User: How can a helical minibinder grip a surface where exposed nonpolar side chains sit among charges and backbone groups that need polar partners? The target is a lipoyl-binding domain-containing protein from Bacteroidota.

Target sequence: MTEKQYETIIVHSAKYYTEYTRKYRNRPIWEEPNMNHIYSFIPGTIIDVHVKVGEKLKEGDSLLILEAMKMHNNVQMPFDGKIVKVHVKPGEKIPKKHLMIEIKPL

Starting binder: SRKIRRLKKAYTRHAQRVVGNLIRMMKQILQRLRRELRQAQRQGNSRRARRLQRKLRRMIRMAKIDIPSKRQDMAHIQRVMAHYNRQDAQD

Folding the sequences together gives this model.
Amino acid sequence: MTEKQYETIIVHSAKYYTEYTRKYRNRPIWEEPNMNHIYSFIPGTIIDVHVKVGEKLKEGDSLLILEAMKMHNNVQMPFDGKIVKVHVKPGEKIPKKHLMIEIKPL
Amino acid sequence: SRKIRRLKKAYTRHAQRVVGNLIRMMKQILQRLRRELRQAQRQGNSRRARRLQRKLRRMIRMAKIDIPSKRQDMAHIQRVMAHYNRQDAQD
């Protein structure tokens, strides 16, 4: 289901009902997070990327700066690990739940 | 295994911290803008007050979408953490 589909169903109560029904129908009962993937939690613009592939980092080390709502959000390493892949670059505008960095635990 | 579950819990705790901080910061920005607007109005600085009013209105429109979205994310994160805590209790 695409974002366009979601937005094109706009009739009074039909819009509300369709959004509500789609959320419940498509909601997973429980979904295990992929701890190797660092996703954005808010749409924004990449201001700076502090890491590169192969770099070893400690929990709390800065990965990148994401600007959202005029705030600079420091995206940090969730545990000790290594950078496997970097999917973003400075200046890039990204949506919510965009894969930014792949990591693996040490 | 227990090591992998500990790492997944650390990841989930980090996500919980990030989302909570986003909500708090959004609210703090609104409070600061409201205070600055009141100050500008009290001082009779109407140019600054109009600028702050426009900025505050823009930020409120964004927060009306983003705060509920982040609260939904927090609820999901809390369900994931509860799942891991149940697994720990069973081991």

Advisor: It has to cover greasy surface without stranding polar groups, here using two helices against the target's strands and loops. None of these binders has been made or assayed, so structures and binding effects alike are predictions.

User: Binder I29, in helix 1, rests on target M71, while binder K55, in helix 2, has no lasting contact. Would I29Q with K55E compromise the hold?

Advisor: Unlikely; it is predicted to tighten greatly, making this the current lead. Q29 still meets target M71, and E55 forms a salt bridge with target K70. The charge reversal plausibly helps, though neither substitution is tried alone.

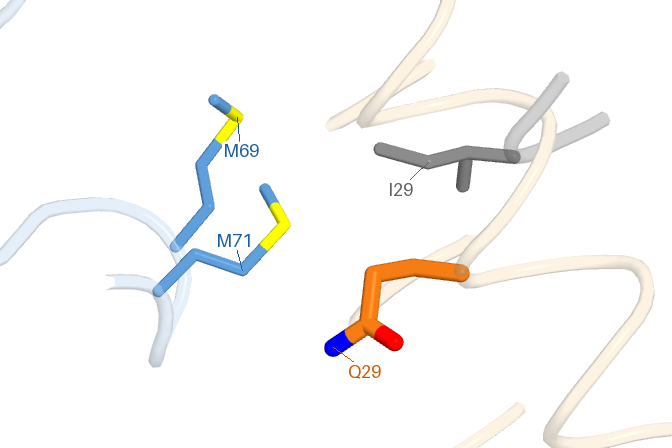
I29Q beside target M69 and M71, with the old side chain gray, the new one orange and target residues blue. Dashes in these pictures mark polar contacts in a single prediction; only those that persist from model to model count as bonds in the text.

User: The binder's own K70, in helix 2, lies against target F41 and hydrogen-bonds to its backbone, close to target K96. With K70N, does the binder hold on any differently?

Advisor: Yes, far better in the prediction, and K70N joins the current lead. Asparagine keeps the backbone bond and probably relieves repulsion from target K96. Binder L22 also gains target F41, while binder M26 and D66 reach target I42.

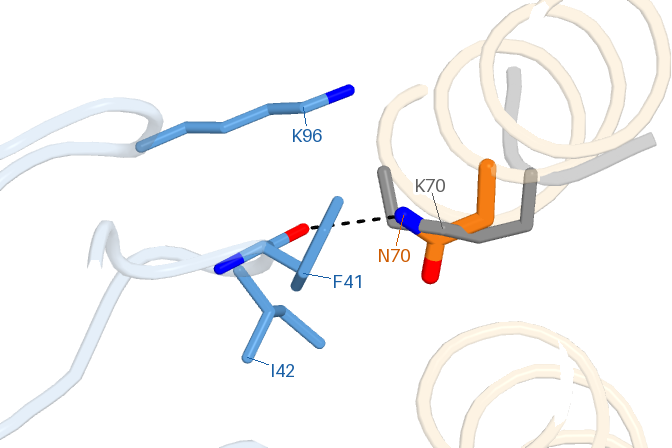
K70N with target F41, I42 and K96.

User: In helix 1, L7 nestles among target M35, F79 and P105, and K8 pairs with target E32. Is binding enhanced by L7I with K8I?

Advisor: No, predicted binding is greatly diminished. Target M35 now touches I8 instead of position 7, the salt bridge disappears, and the binder shifts, losing the bonds from its Y11 to the backbone of target N34 and H37. Lost charge or altered branching could be responsible.

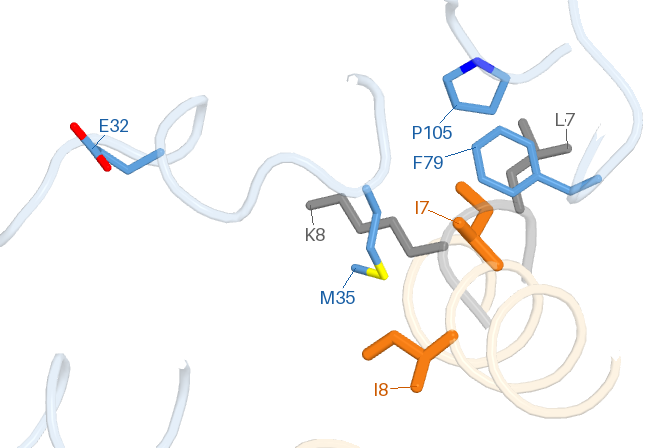
L7I and K8I with target E32, M35, F79 and P105.

User: Binder Q29 touches target M71, and D73, in helix 2, forms a salt bridge with target K96. Would Q29Y with D73E be an upgrade?

Advisor: No, a large predicted downgrade. The binder moves, putting Y29 against target M69 and E73 against target V11, without the salt bridge. Binder A15 and V19 lose target F41. Either larger side chain may fit the earlier arrangement poorly.

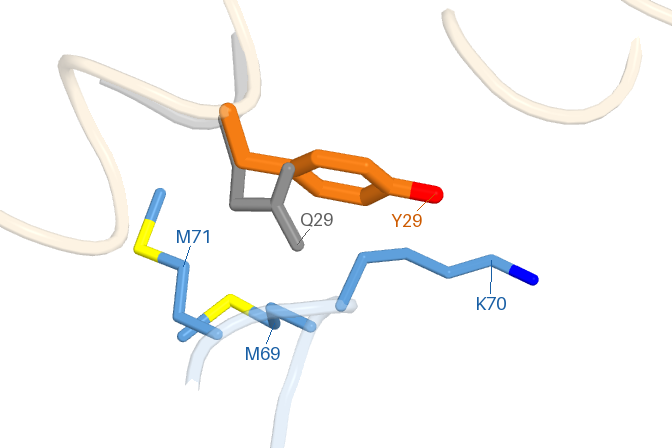
Q29Y near target M69, K70 and M71, with the old binder overlaid on the new pose.

User: S69, in helix 2, hydrogen-bonds with target K96. Is S69W enhancing, neutral or detrimental for affinity?

Advisor: Strongly detrimental, as modelled. Tryptophan leans on target K96 without those bonds, and the pose changes. Binder A15 loses target F41, and binder M26 and D66 lose target I42, suggesting that the ring is too bulky here.

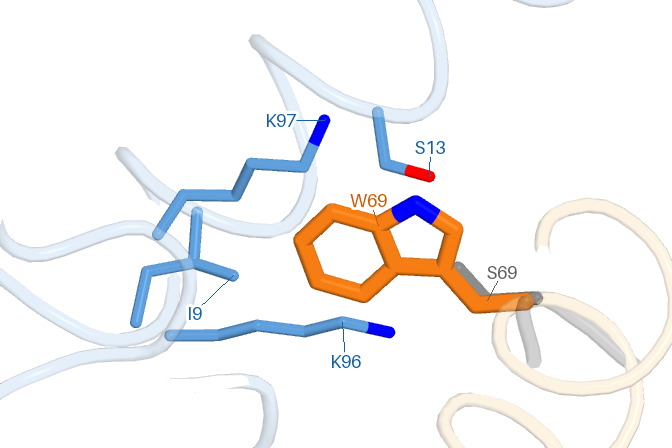
S69W near target I9, S13, K96 and K97, with the old binder overlaid on the new pose.

User: In helix 2, D66 contacts target I42, and I77 grazes target F41. Which direction does binding move with D66Y and I77L?

Advisor: Upward, by prediction, and both enter the current lead. Y66 spreads over target P43, M69 and K96, while L77 only brushes target P33. Binder D73 gains target F41, and binder H76 gains target E31. An aromatic ring probably suits this largely nonpolar patch better than a carboxylate, but the trial does not isolate it.

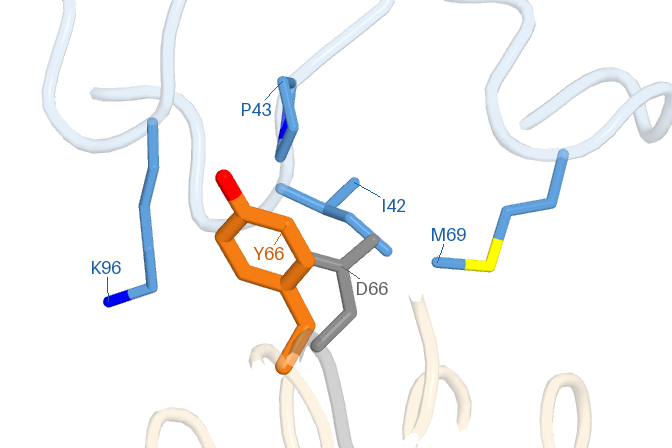
D66Y with target I42, P43, M69 and K96.

User: Along helix 2, H76 bonds to the backbone of target E31, and V80 touches target P33. Would H76Q with V80I weaken the hold?

Advisor: Unlikely; the computed hold is about the same, so the current lead stays. Q76 trades target E31 for W30, and I80 touches target W30 and P33. The new packing may offset the lost bond, or that bond may matter little.

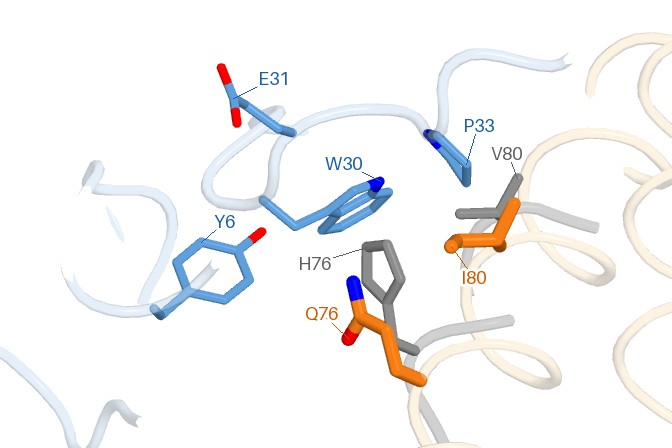
H76Q and V80I with target Y6, W30, E31 and P33.

User: Q16, in helix 1, has no regular partner, and binder H76 contacts target E31. If we swap in Q16M and H76F, does the hold change?

Advisor: Not really, according to the prediction, and neither is kept. M16 remains unengaged, while F76 settles against target P33. Again, the bond to target E31 appears dispensable.

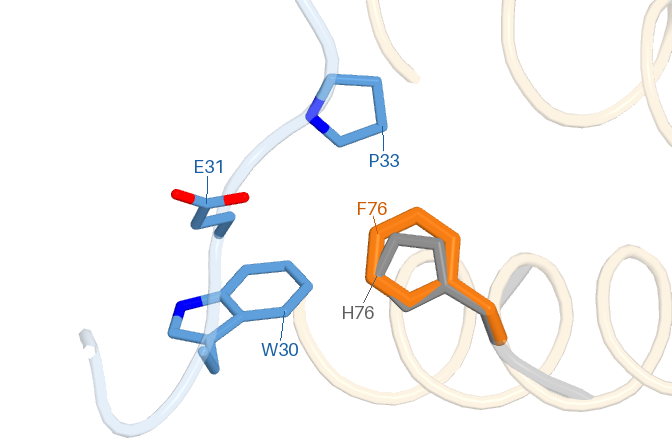
H76F with target W30, E31 and P33.

User: H14, in helix 1, touches target Q76 and P78, bonding to the backbone of the former. Does H14N enhance binding?

Advisor: No, predicted binding is essentially unaltered, and histidine stays. Asparagine preserves the backbone bond and the contact with target P78, so a smaller polar group seems sufficient.

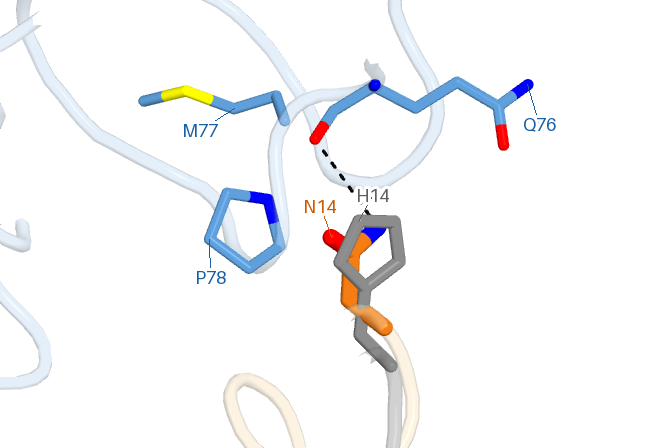
H14N with target Q76, M77 and P78.

User: L22, in helix 1, sits against target F41 and I42, and M59, in helix 2, against target M69. Suppose we swap in L22F and M59F. Is that an upgrade?

Advisor: No, a predicted downgrade. Both rings keep those partners, and F22 adds target N73. However, binder V18, Q29 and E55 lose target F41, M71 and K70, respectively. Extra bulk at either position may ease these contacts apart.

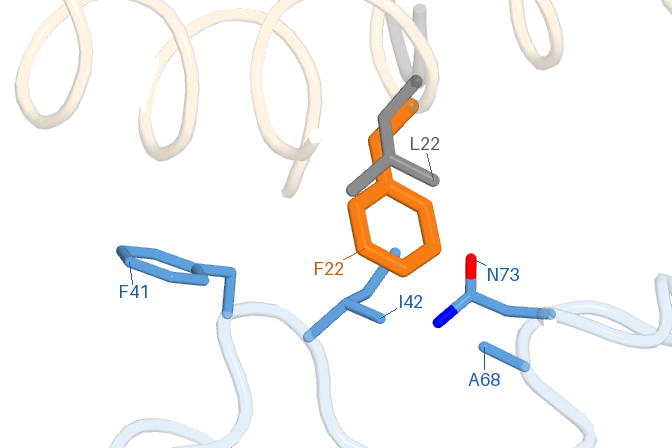
L22F near target F41, I42, A68 and N73, with the old binder overlaid on the new pose.

User: Binder K8 pairs with target E32, and H83, late in helix 2, rests on target W30. How would you classify K8R with H83Y?

Advisor: Neutral for predicted affinity, so neither carries forward. R8 keeps the salt bridge and adds target M35, while Y83 touches target P28 as well as W30. Keeping a positive charge and a ring probably preserves the existing roles.

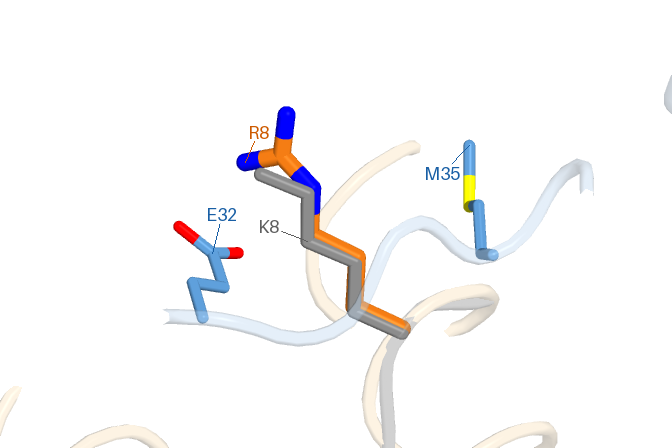
K8R with target E32 and M35.

User: A10, in helix 1, skims target P78, while binder H76 bonds to target E31. Which way does binding go with A10W and H76R?

Advisor: Sharply downward in the prediction. W10 gains a hydrogen bond to target E59, but R76 only grazes target E31 and P33. Binder Y11 loses its bond to target N34, and binder S69 its bond to target K96. Other replacements of H76 are tolerated, so tryptophan's bulk or arginine itself is a likelier cause than losing histidine.

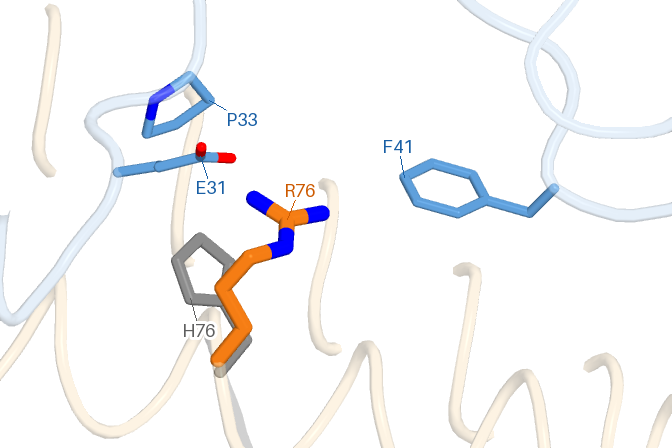
H76R with target E31, P33 and F41.

User: Binder S69 bonds to target K96, and R79, also in helix 2, has no stable contact. Would S69Q with R79W compromise the hold?

Advisor: Unlikely; it is expected to stay about level, and the current lead stands. Q69 touches target K96 without the hydrogen bond, and W79 finds no partner. This supports bulk as the likelier trouble with S69W.

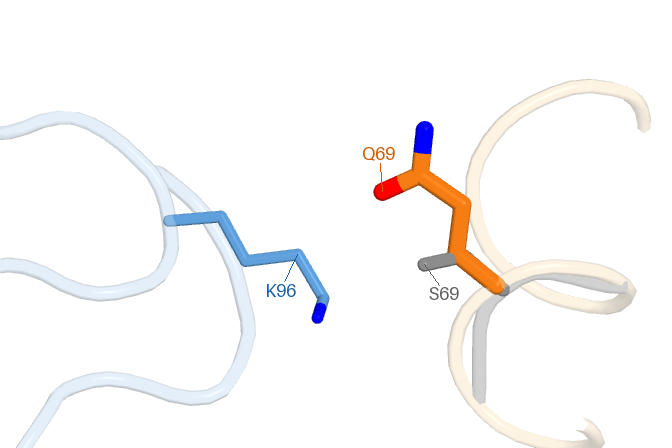
S69Q with target K96.

User: Binder D73 touches target F41 and pairs with target K96, while binder L77 brushes target P33. Is the hold any different with D73E and L77K?

Advisor: Yes, the modelled hold is far weaker. E73 keeps the salt bridge but leaves target F41, as does binder A15, and K77 makes no lasting contact. Binder S69 and H76 lose their hydrogen bonds. The longer acid or the added positive charge could be disturbing the fit.

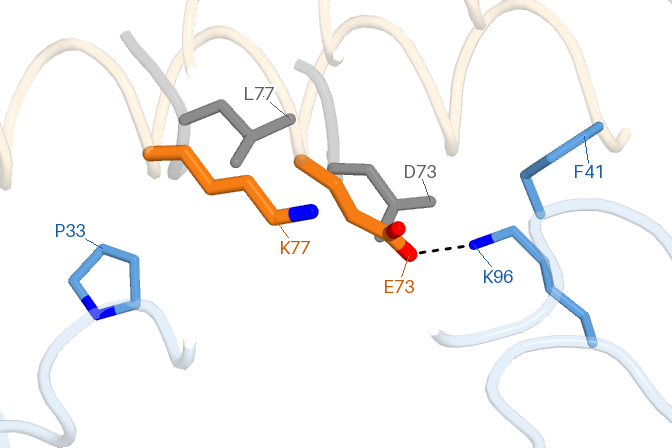
D73E and L77K with target P33, F41 and K96.

User: Binder L7 contacts target M35, F79 and P105, and binder Y66 covers target P43, M69 and K96. Is binding enhanced by L7Q with Y66I?

Advisor: No, it is predicted to diminish. Q7 loses target F79, and I66 touches target I42 and P43 but misses M69 and K96. Polarity in a greasy patch, shorter reach, or both may explain it.

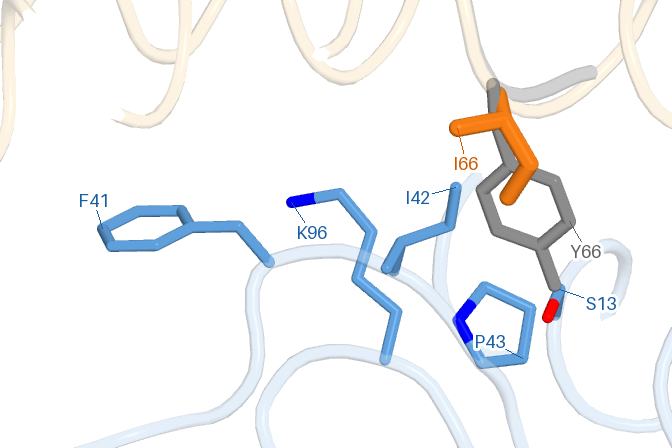
Y66I near target F41, I42, P43 and K96, with the old binder overlaid on the new pose.

User: K3, early in helix 1, has no consistent partner, and binder V80 meets target P33. Would K3M with V80I be an upgrade?

Advisor: No, more of a wash in the prediction, and neither is kept. M3 stays unengaged and I80 still meets target P33, so the extra carbon at position 80 seems to add little.

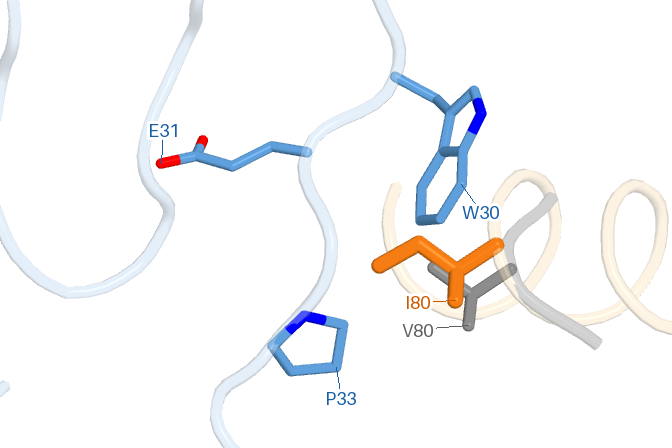
V80I with target W30, E31 and P33.

User: Binder A10 lightly contacts target P78. Is A10L enhancing, neutral or detrimental?

Advisor: Neutral, as computed, leaving the current lead in place. Leucine only skims target P78 and F79, probably burying too little surface to matter.

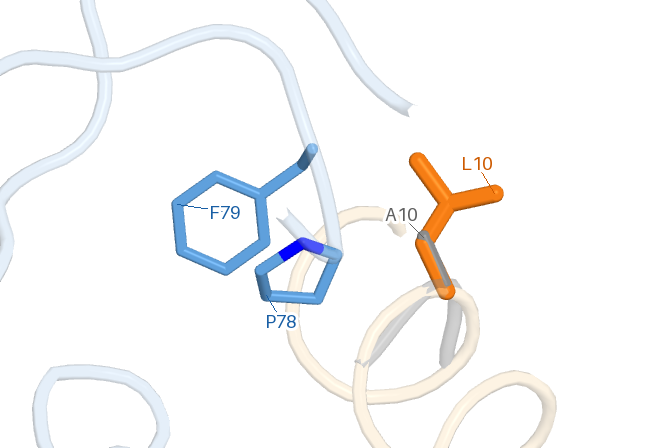
A10L with target P78 and F79.

User: Which design ranks best overall?

Advisor: The one carrying I29Q, K55E, D66Y, K70N and I77L, predicted to bind far better than the start, with a confidently modelled interface.

Its sequence: SRKIRRLKKAYTRHAQRVVGNLIRMMKQQLQRLRRELRQAQRQGNSRRARRLQRELRRMIRMAKIYIPSNRQDMAHLQRVMAHYNRQDAQD

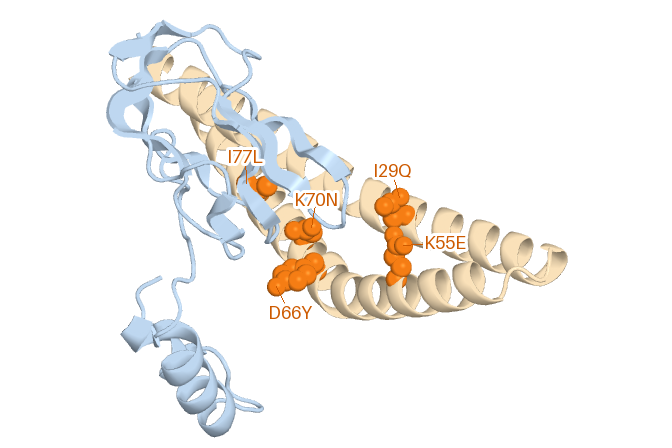
The final complex, with the target pale blue, the binder pale orange and side chains that differ from the start as orange spheres.

User: What does this target want from a binder?

Advisor: The predictions favor a largely nonpolar helix 1 face, with L7 against target M35, F79 and P105, and Y11 combining ring packing with backbone hydrogen bonds. Binder A15, V18, V19 and L22 gather around target F41, and binder methionines cover target M69 and M71, though most of these roles rest on modelled contacts alone. Binder position 8 accepts lysine or arginine opposite target E32, and position 14 histidine or asparagine.

On helix 2, the clearest preference is neutral asparagine over lysine at 70, bonding to the backbone of target F41. Paired substitutions also favor an acid at 55 facing target K70, alongside glutamine at 29 in helix 1, as well as tyrosine at 66 and the short aspartate at 73 beside target K96.

The predictions argue against tryptophan at binder position 69. Less certainly, because each comes with another substitution, they disfavor tryptophan at 10, aromatic rings at 22, 29 or 59, isoleucine or glutamine at 7, losing the charge at 8, and adding positive charge at 76 or 77.